Engineer: What is the target, and where does the binder sit on it?

Analyst: It is a bacterial acylphosphatase, a small enzyme that hydrolyses acyl phosphates. The binder is a nanobody facing a helix, the loop after it and the following strand. All structures here are computed, and each effect comes from a prediction of the interface, not a measurement.

Engineer: The target sequence is: MRRSGKGCCFIVKNSTTDALRVIVSGRVQGVAFRYATQEQAARLGLGGWVRNLPDGRVEAFFTGPKQALEEILAWCWSGPRLASVTKVEHEWRTAESAPGGFRITG

The starting nanobody, numbered sequentially and not by an antibody scheme, is: QVQLQESGGGLVQAGGSLRLSCAGSGRISSIFFMAWFRQAPGKEREFVSSILLSSGSAVYRDSVKGRFTIARDNAANAVYLQMNSLKPEDTAVYYCAAFDSRENEFYWGQGTQVTVSS

This is the structural model for those sequences.
Amino acid sequence: MRRSGKGCCFIVKNSTTDALRVIVSGRVQGVAFRYATQEQAARLGLGGWVRNLPDGRVEAFFTGPKQALEEILAWCWSGPRLASVTKVEHEWRTAESAPGGFRITG
Amino acid sequence: QVQLQESGGGLVQAGGSLRLSCAGSGRISSIFFMAWFRQAPGKEREFVSSILLSSGSAVYRDSVKGRFTIARDNAANAVYLQMNSLKPEDTAVYYCAAFDSRENEFYWGQGTQVTVSS
């Protein structure tokens, strides 16, 4: 993305950030997993979303600095007290940086 | 291949302390974090703590926060779990694990028994 912000006008640029998609398997629904994920994402300054999948898994998408994404990936193996995580699948991505926090979407 | 060797388990009275060690060897370049899990008889293996090898950032299961501390020694290719204020419910086999991000899999040690008597 080339900058053109030398004058008094801005061109809105496509800003990108690191992103991480995870799928969490185990006893992970009905155990406050999504709420706990939102709390951790907020602590780490990450944007994104988390949702329950129809098959009983939890899907999350995180945006932010790579080090914070590494931290939340490791946390997903823990989950909240009542969860029993058996697998965490992950995929590194990039995403457009956007204002906003971390949301539970389903 | 990554090989993990645990040590430091044993019998201790409630309120006491133990320090677990885990030495890693072999191909460790793709290991993202190292972790401790535990398994009590008749229960599922559960996460205890992890540490990122790059930054030293640690994660703890809520029930052990403030009592357990995980640490790394990159020169020794080792991680440690300092366990303080032990309770009978901490009794379990403790497993060292190394997460390989390319394979999306853990390598596991053989486990070390921790028994906390009341």

The first trial is F32L, in CDR1. What does it do?

Analyst: The binder's Phe32 rests against Glu70 and Leu73 on the target helix. With leucine, predicted binding is much stronger, and this becomes the current lead. Leu32 meets the same residues, so the contacts alone do not explain the gain. A smaller, flexible nonpolar side chain may fit more easily than a rigid ring.

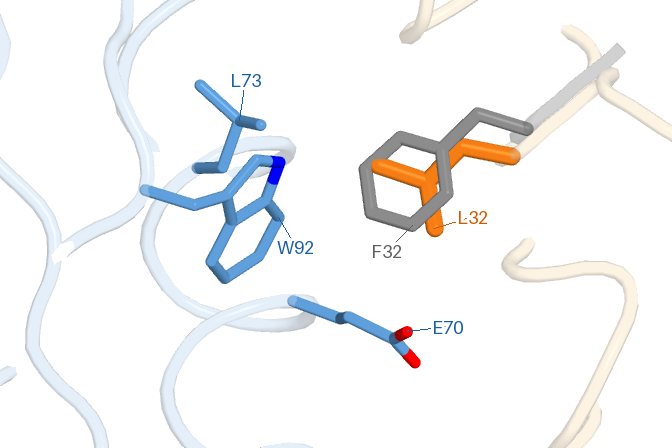
F32L near the target's Glu70, Leu73 and Trp92, with the old side chain gray, the new one orange and target residues blue. Each close-up shows one of several predicted models, with close polar atoms joined by dashes; only those that persist from model to model count as bonds in the text.

Engineer: What about F33Y, next door?

Analyst: Phe33 lies against the target's Ala74 and Trp77. The substitution is predicted to impair binding, so it is dropped. Tyr33 hydrogen-bonds to Trp77 but gives up the packing, and the binder's Ser57 no longer packs against the target's Glu71. The hydroxyl probably suits this nonpolar patch poorly.

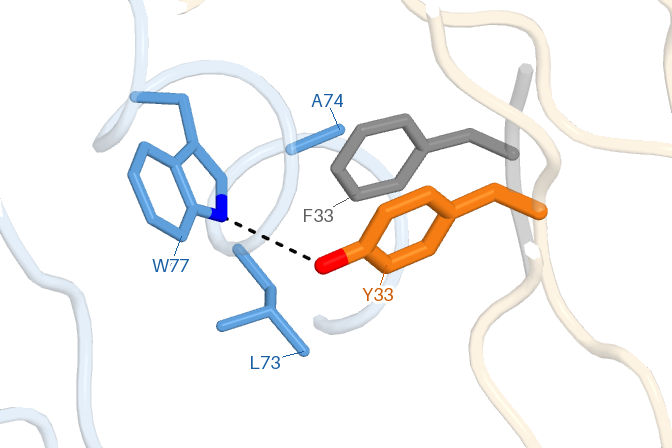
F33Y beside the target's Leu73, Ala74 and Trp77.

Engineer: And S55R, in CDR2?

Analyst: Ser55 only grazes the target's Gln67. Predicted binding is about the same, and the current lead stays. Arg55 packs against Gln67, hydrogen-bonds to it and forms a salt bridge with the target's Glu71. At the edge of an interface, competition from water and the cost of ordering a long side chain may cancel such gains.

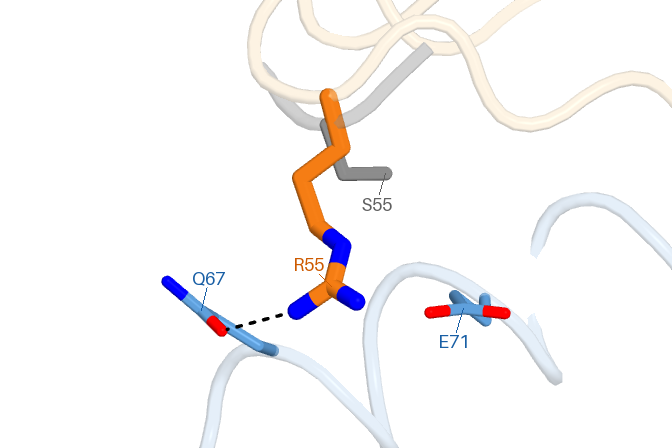
S55R with the target's Gln67 and Glu71.

Engineer: How do L32F and L52I fare together?

Analyst: Leu32 contacts the target's Glu70 and Leu73, while Leu52 in CDR2 contacts Glu70 and Glu71. This variant is expected to be a much weaker binder and is discarded. The prediction cannot place it reliably on the target. Undoing the first trial's gain could account for much of that, so isoleucine's share is unknown.

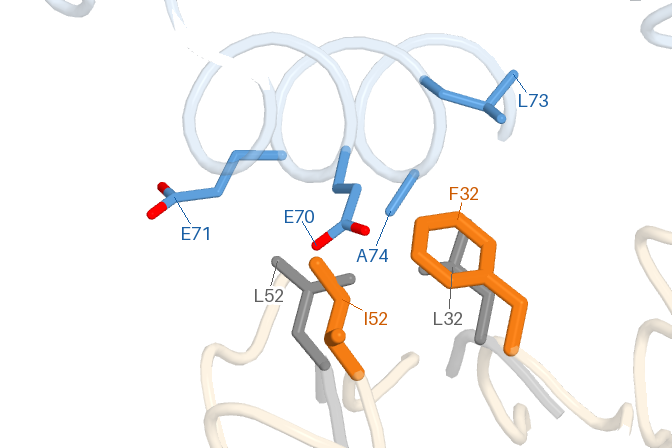
L52I and L32F near the target's Glu70, Glu71, Leu73 and Ala74.

Engineer: What if F33Y is paired with S101R, in CDR3?

Analyst: Phe33 sits on the target's Ala74 and Trp77, and the backbone of Ser101 hydrogen-bonds to His90 on the target strand. Predicted binding is weaker, so neither is kept. Tyr33 touches Ala74 and bonds to Trp77, while Arg101 loses His90 and just brushes the target's Glu70. A new bond from the backbone of the binder's Tyr60 to the target's Ser78 does not compensate. Since F33Y alone also sets the prediction back, arginine need not be the cause.

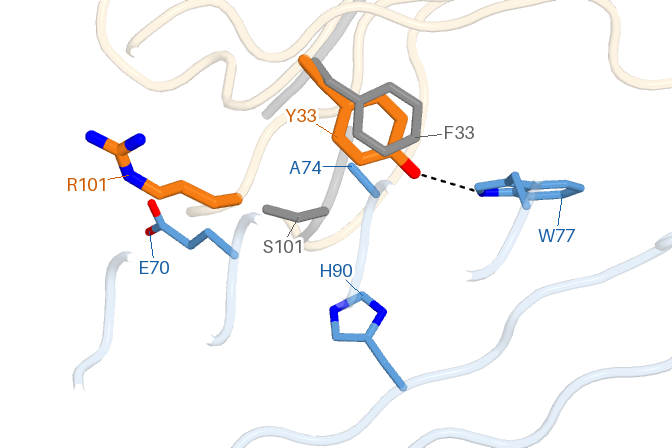
F33Y and S101R with the target's Glu70, Ala74, Trp77 and His90.

Engineer: What happens with L32H?

Analyst: Leu32 is still against the target's Glu70 and Leu73. Histidine is predicted to impair binding severely and is not adopted. No dependable bound arrangement emerges. A rigid, polar ring is plausibly a poor partner for Leu73, consistent with leucine also outdoing phenylalanine here.

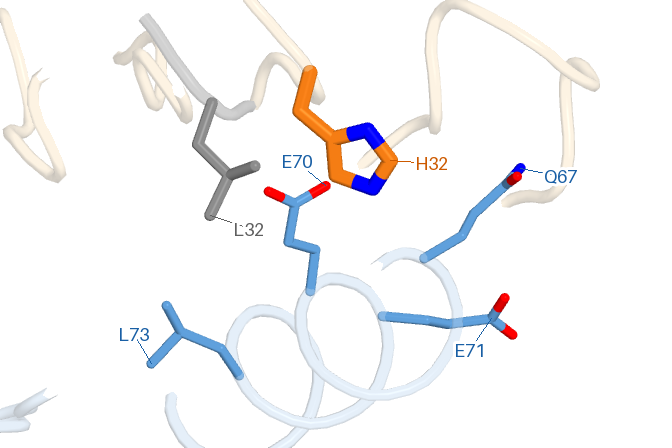
L32H near the target's Gln67, Glu70, Glu71 and Leu73.

Engineer: And F33S with S101L?

Analyst: Phe33 covers the target's Ala74 and Trp77, and Ser101 has its backbone bond to His90. Predicted binding is far weaker, leaving the current lead in place. The model settles on no clear complex. Serine would remove most of the nonpolar surface at binder position 33, a plausible cost, but the two effects cannot be separated.

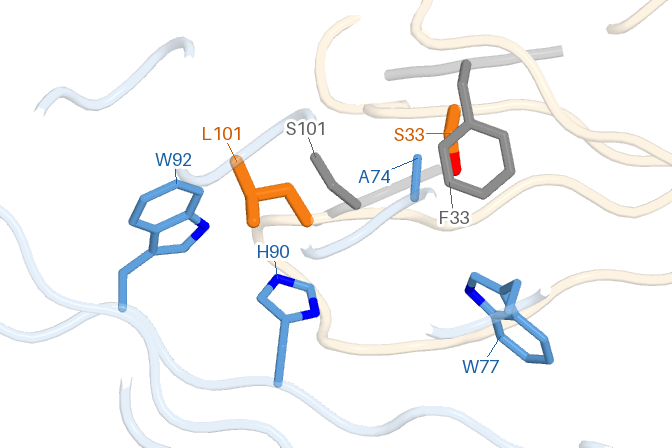
S101L and F33S with the target's Ala74, Trp77, His90 and Trp92.

Engineer: What does S55L do?

Analyst: Ser55 makes only glancing contact with the target's Gln67. Leucine leaves predicted binding essentially unchanged and is not carried forward. It leans on the target's Gln67 and Glu71, while the binder's Ser57 stops packing against Glu71. With arginine also neutral, this position seems tolerant of quite different chemistry.

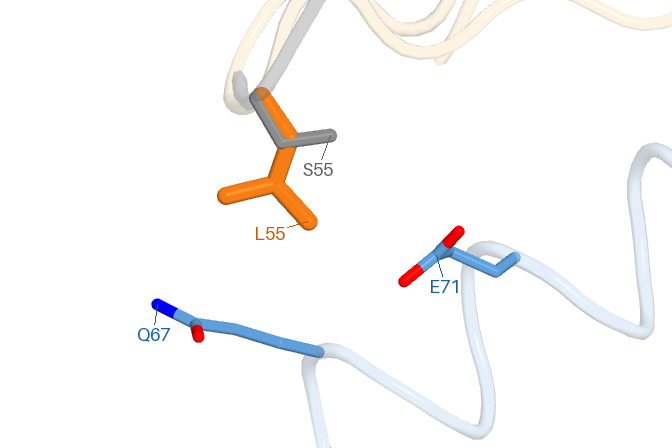
S55L beside the target's Gln67 and Glu71.

Engineer: How about L52P with S101G?

Analyst: Leu52 lies on the target's Glu70 and Glu71, and Ser101 reaches His90 through its backbone. The variant is expected to be a far weaker binder and is set aside. Its position on the target is uncertain. Proline restricts the backbone and glycine loosens it, so either could disturb a binding loop.

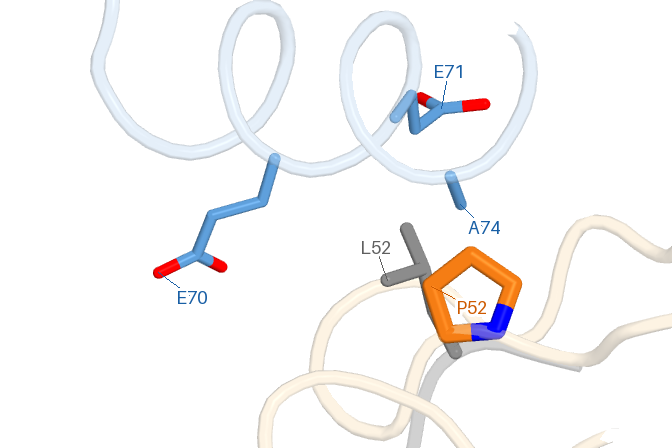
L52P near the target's Glu70, Glu71 and Ala74.

Engineer: What comes of F99Y with S101D?

Analyst: In CDR3, Phe99 packs against the target's Trp77 and His90, and Ser101 bonds to His90 by its backbone. Together the substitutions are predicted to improve binding, and both enter the current lead. Tyr99 keeps the packing and adds a hydrogen bond to His90. Asp101 hydrogen-bonds to His90 and the target's Trp92, and rests against Trp92. These target rings carry polar nitrogens that likely suit a hydroxyl and a carboxylate, though the credit cannot be divided.

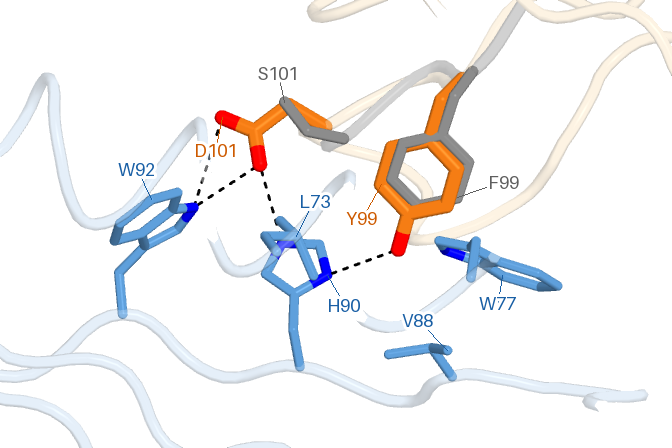
F99Y and S101D with the target's Leu73, Trp77, Val88, His90 and Trp92.

Engineer: And S57A with E105D?

Analyst: Ser57 in CDR2 packs against and hydrogen-bonds to the target's Glu71. Glu105 in CDR3 forms a salt bridge with the target's Lys87. Predicted binding is stronger, so both are kept. Ala57 retains the packing without the bond, and Asp105 retains the bridge. The binder's Asn104 gains a backbone bond to Lys87, while its Leu32 eases away from the target's Glu70. The shorter acid may draw CDR3 toward the strand, but either substitution could be responsible.

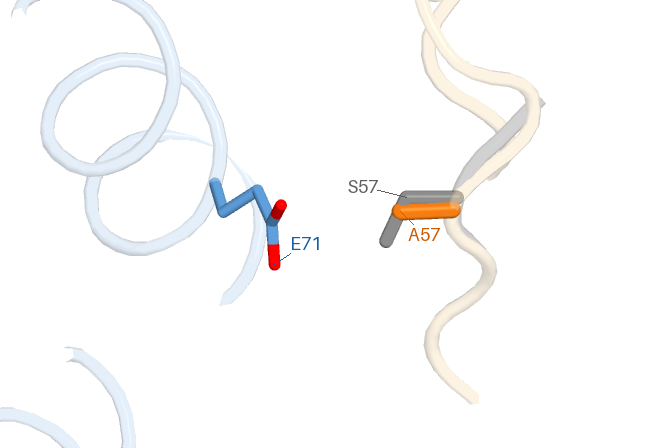
S57A beside the target's Glu71.

Engineer: What is the effect of L52V?

Analyst: Leu52 spans the target's Glu70 and Glu71. With valine, predicted binding hardly changes, and the current lead keeps leucine. Val52 reaches only Glu70, and the binder's Asp62 loses contact with the target's Arg81. A smaller aliphatic side chain appears sufficient here.

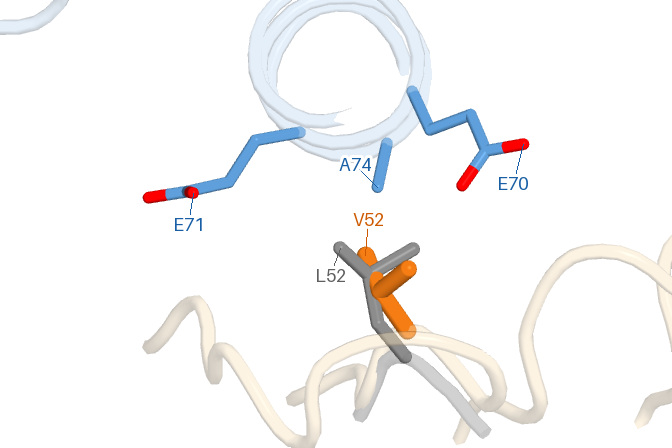
L52V with the target's Glu70, Glu71 and Ala74.

Engineer: What about L32D with N104S?

Analyst: Leu32 now only skims the target's Glu70, Leu73 and Trp92. Asn104 has its backbone bond to Lys87, packs against His90, and hydrogen-bonds to that histidine's side chain and backbone. The pair is predicted to impair binding greatly and is rejected. No trustworthy docking results. Aspartate would put a negative charge near Glu70, and serine may be too short to replace asparagine's bonds. Either could explain the loss.

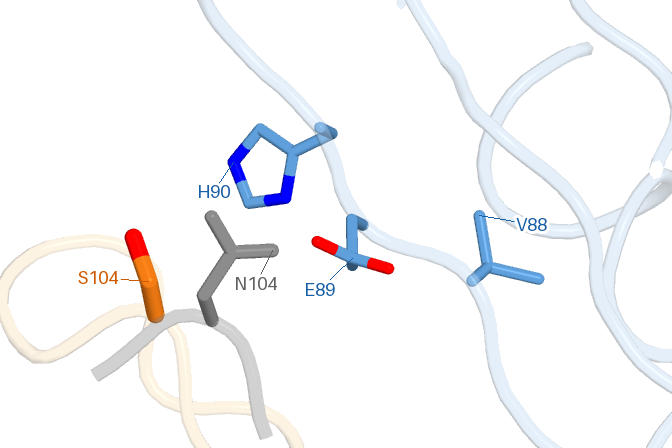
N104S near the target's Val88, Glu89 and His90, with the variant laid onto the earlier design's pose.

Engineer: And L32F with Y99F?

Analyst: Leu32 lightly touches the target's Glu70, Leu73 and Trp92, while Tyr99 packs against Trp77 and His90 and bonds to His90. Predicted binding is much weaker, so the current lead stands. Phe32 presses on the residues leucine skimmed, and Phe99 keeps its packing but lacks the hydrogen bond. Both may contribute. As in the first trial, the ring seems to suit binder position 32 poorly, even with more contact.

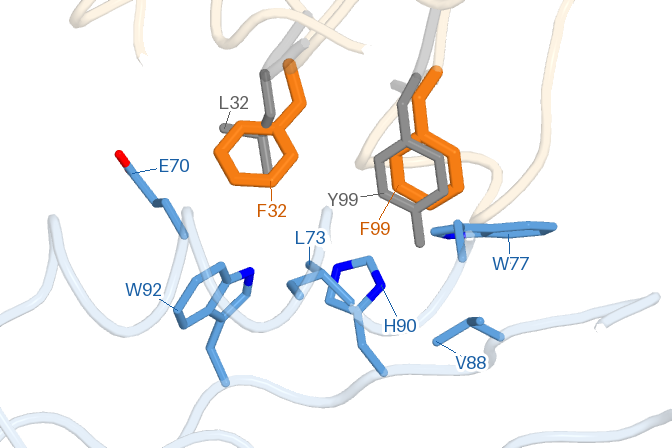
Y99F and L32F with the target's Glu70, Leu73, Trp77, Val88, His90 and Trp92.

Engineer: How does L52H with F106Y fare?

Analyst: Leu52 contacts the target's Glu70 and Glu71, and Phe106 in CDR3 rests on Trp77. This is expected to be a much weaker binder, and neither substitution is retained. The complex is too uncertain to read contacts from. Both add polarity where nonpolar side chains were packing, which may be the problem, but neither is tried alone.

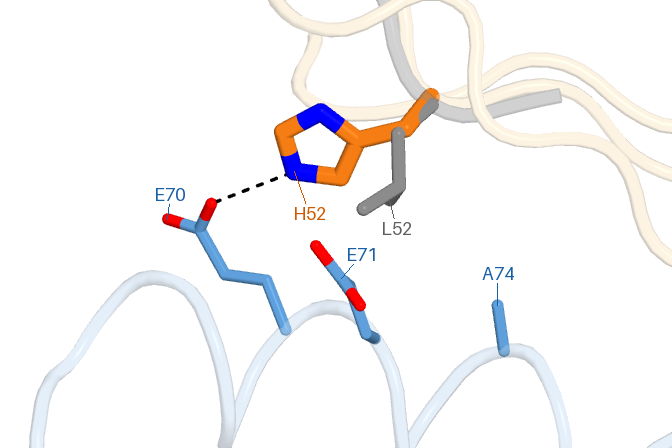
L52H near the target's Glu70, Glu71 and Ala74.

Engineer: What do A58T and R102P do?

Analyst: Neither Ala58 in CDR2 nor Arg102 in CDR3 has a consistent contact with the target. Predicted binding is stronger, and both join the current lead. The new residues make no consistent contact either. The binder's Asp101 gains a backbone bond to the target's His90, while its Asp62 leaves Arg81. Proline might hold CDR3 in a favorable shape, but the contacts do not settle the cause, and threonine may contribute.

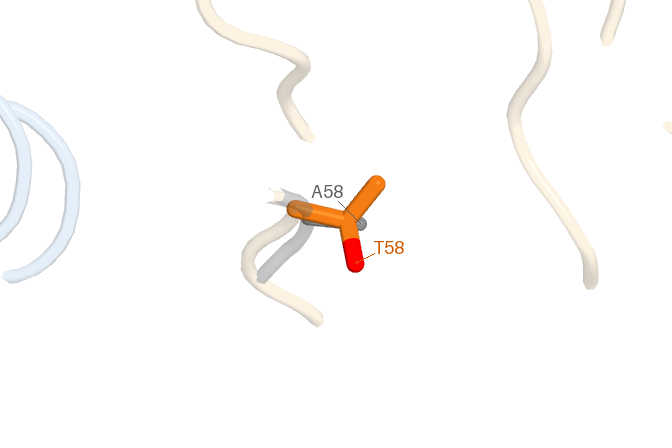
A58T, with no target residue close enough to be drawn.

Engineer: Where does that leave the design?

Analyst: That variant is the best overall, carrying F32L, S57A, A58T, F99Y, S101D, R102P and E105D. Its interface is confidently modelled, and it is expected to be a much stronger binder than the starting nanobody. Its sequence is: QVQLQESGGGLVQAGGSLRLSCAGSGRISSILFMAWFRQAPGKEREFVSSILLSSGATVYRDSVKGRFTIARDNAANAVYLQMNSLKPEDTAVYYCAAYDDPENDFYWGQGTQVTVSS

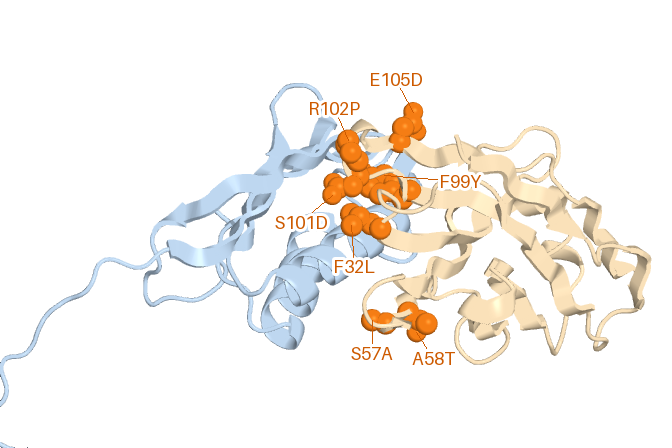
The whole final complex, with the target pale blue, the binder pale orange and side chains that differ from the start as orange spheres.

Engineer: So what does this target want from a binder?

Analyst: On the helix, the predictions favor nonpolar packing. The binder's Phe37, Phe47, Tyr99 and Phe106 gather around the target's Trp77, and its Phe33 and Val59 cover Ala74. Leucine is preferred at binder position 32, and leucine or valine serves at 52.

Along the strand, they favor polar partners: the binder's Tyr99, Asp101 and Asn104 for His90, Asp101 also for Trp92, and an acid at 105 for Lys87. Proline at binder position 102 may support that loop, though its evidence, like that for the other CDR3 substitutions, comes from pairs.

They disfavor phenylalanine or histidine at binder position 32 and tyrosine at 33, and extra contacts at 55 bring no predicted gain. Paired trials also suggest caution with aspartate at 32, serine at 33 or 104, proline or histidine at 52, and tyrosine at 106.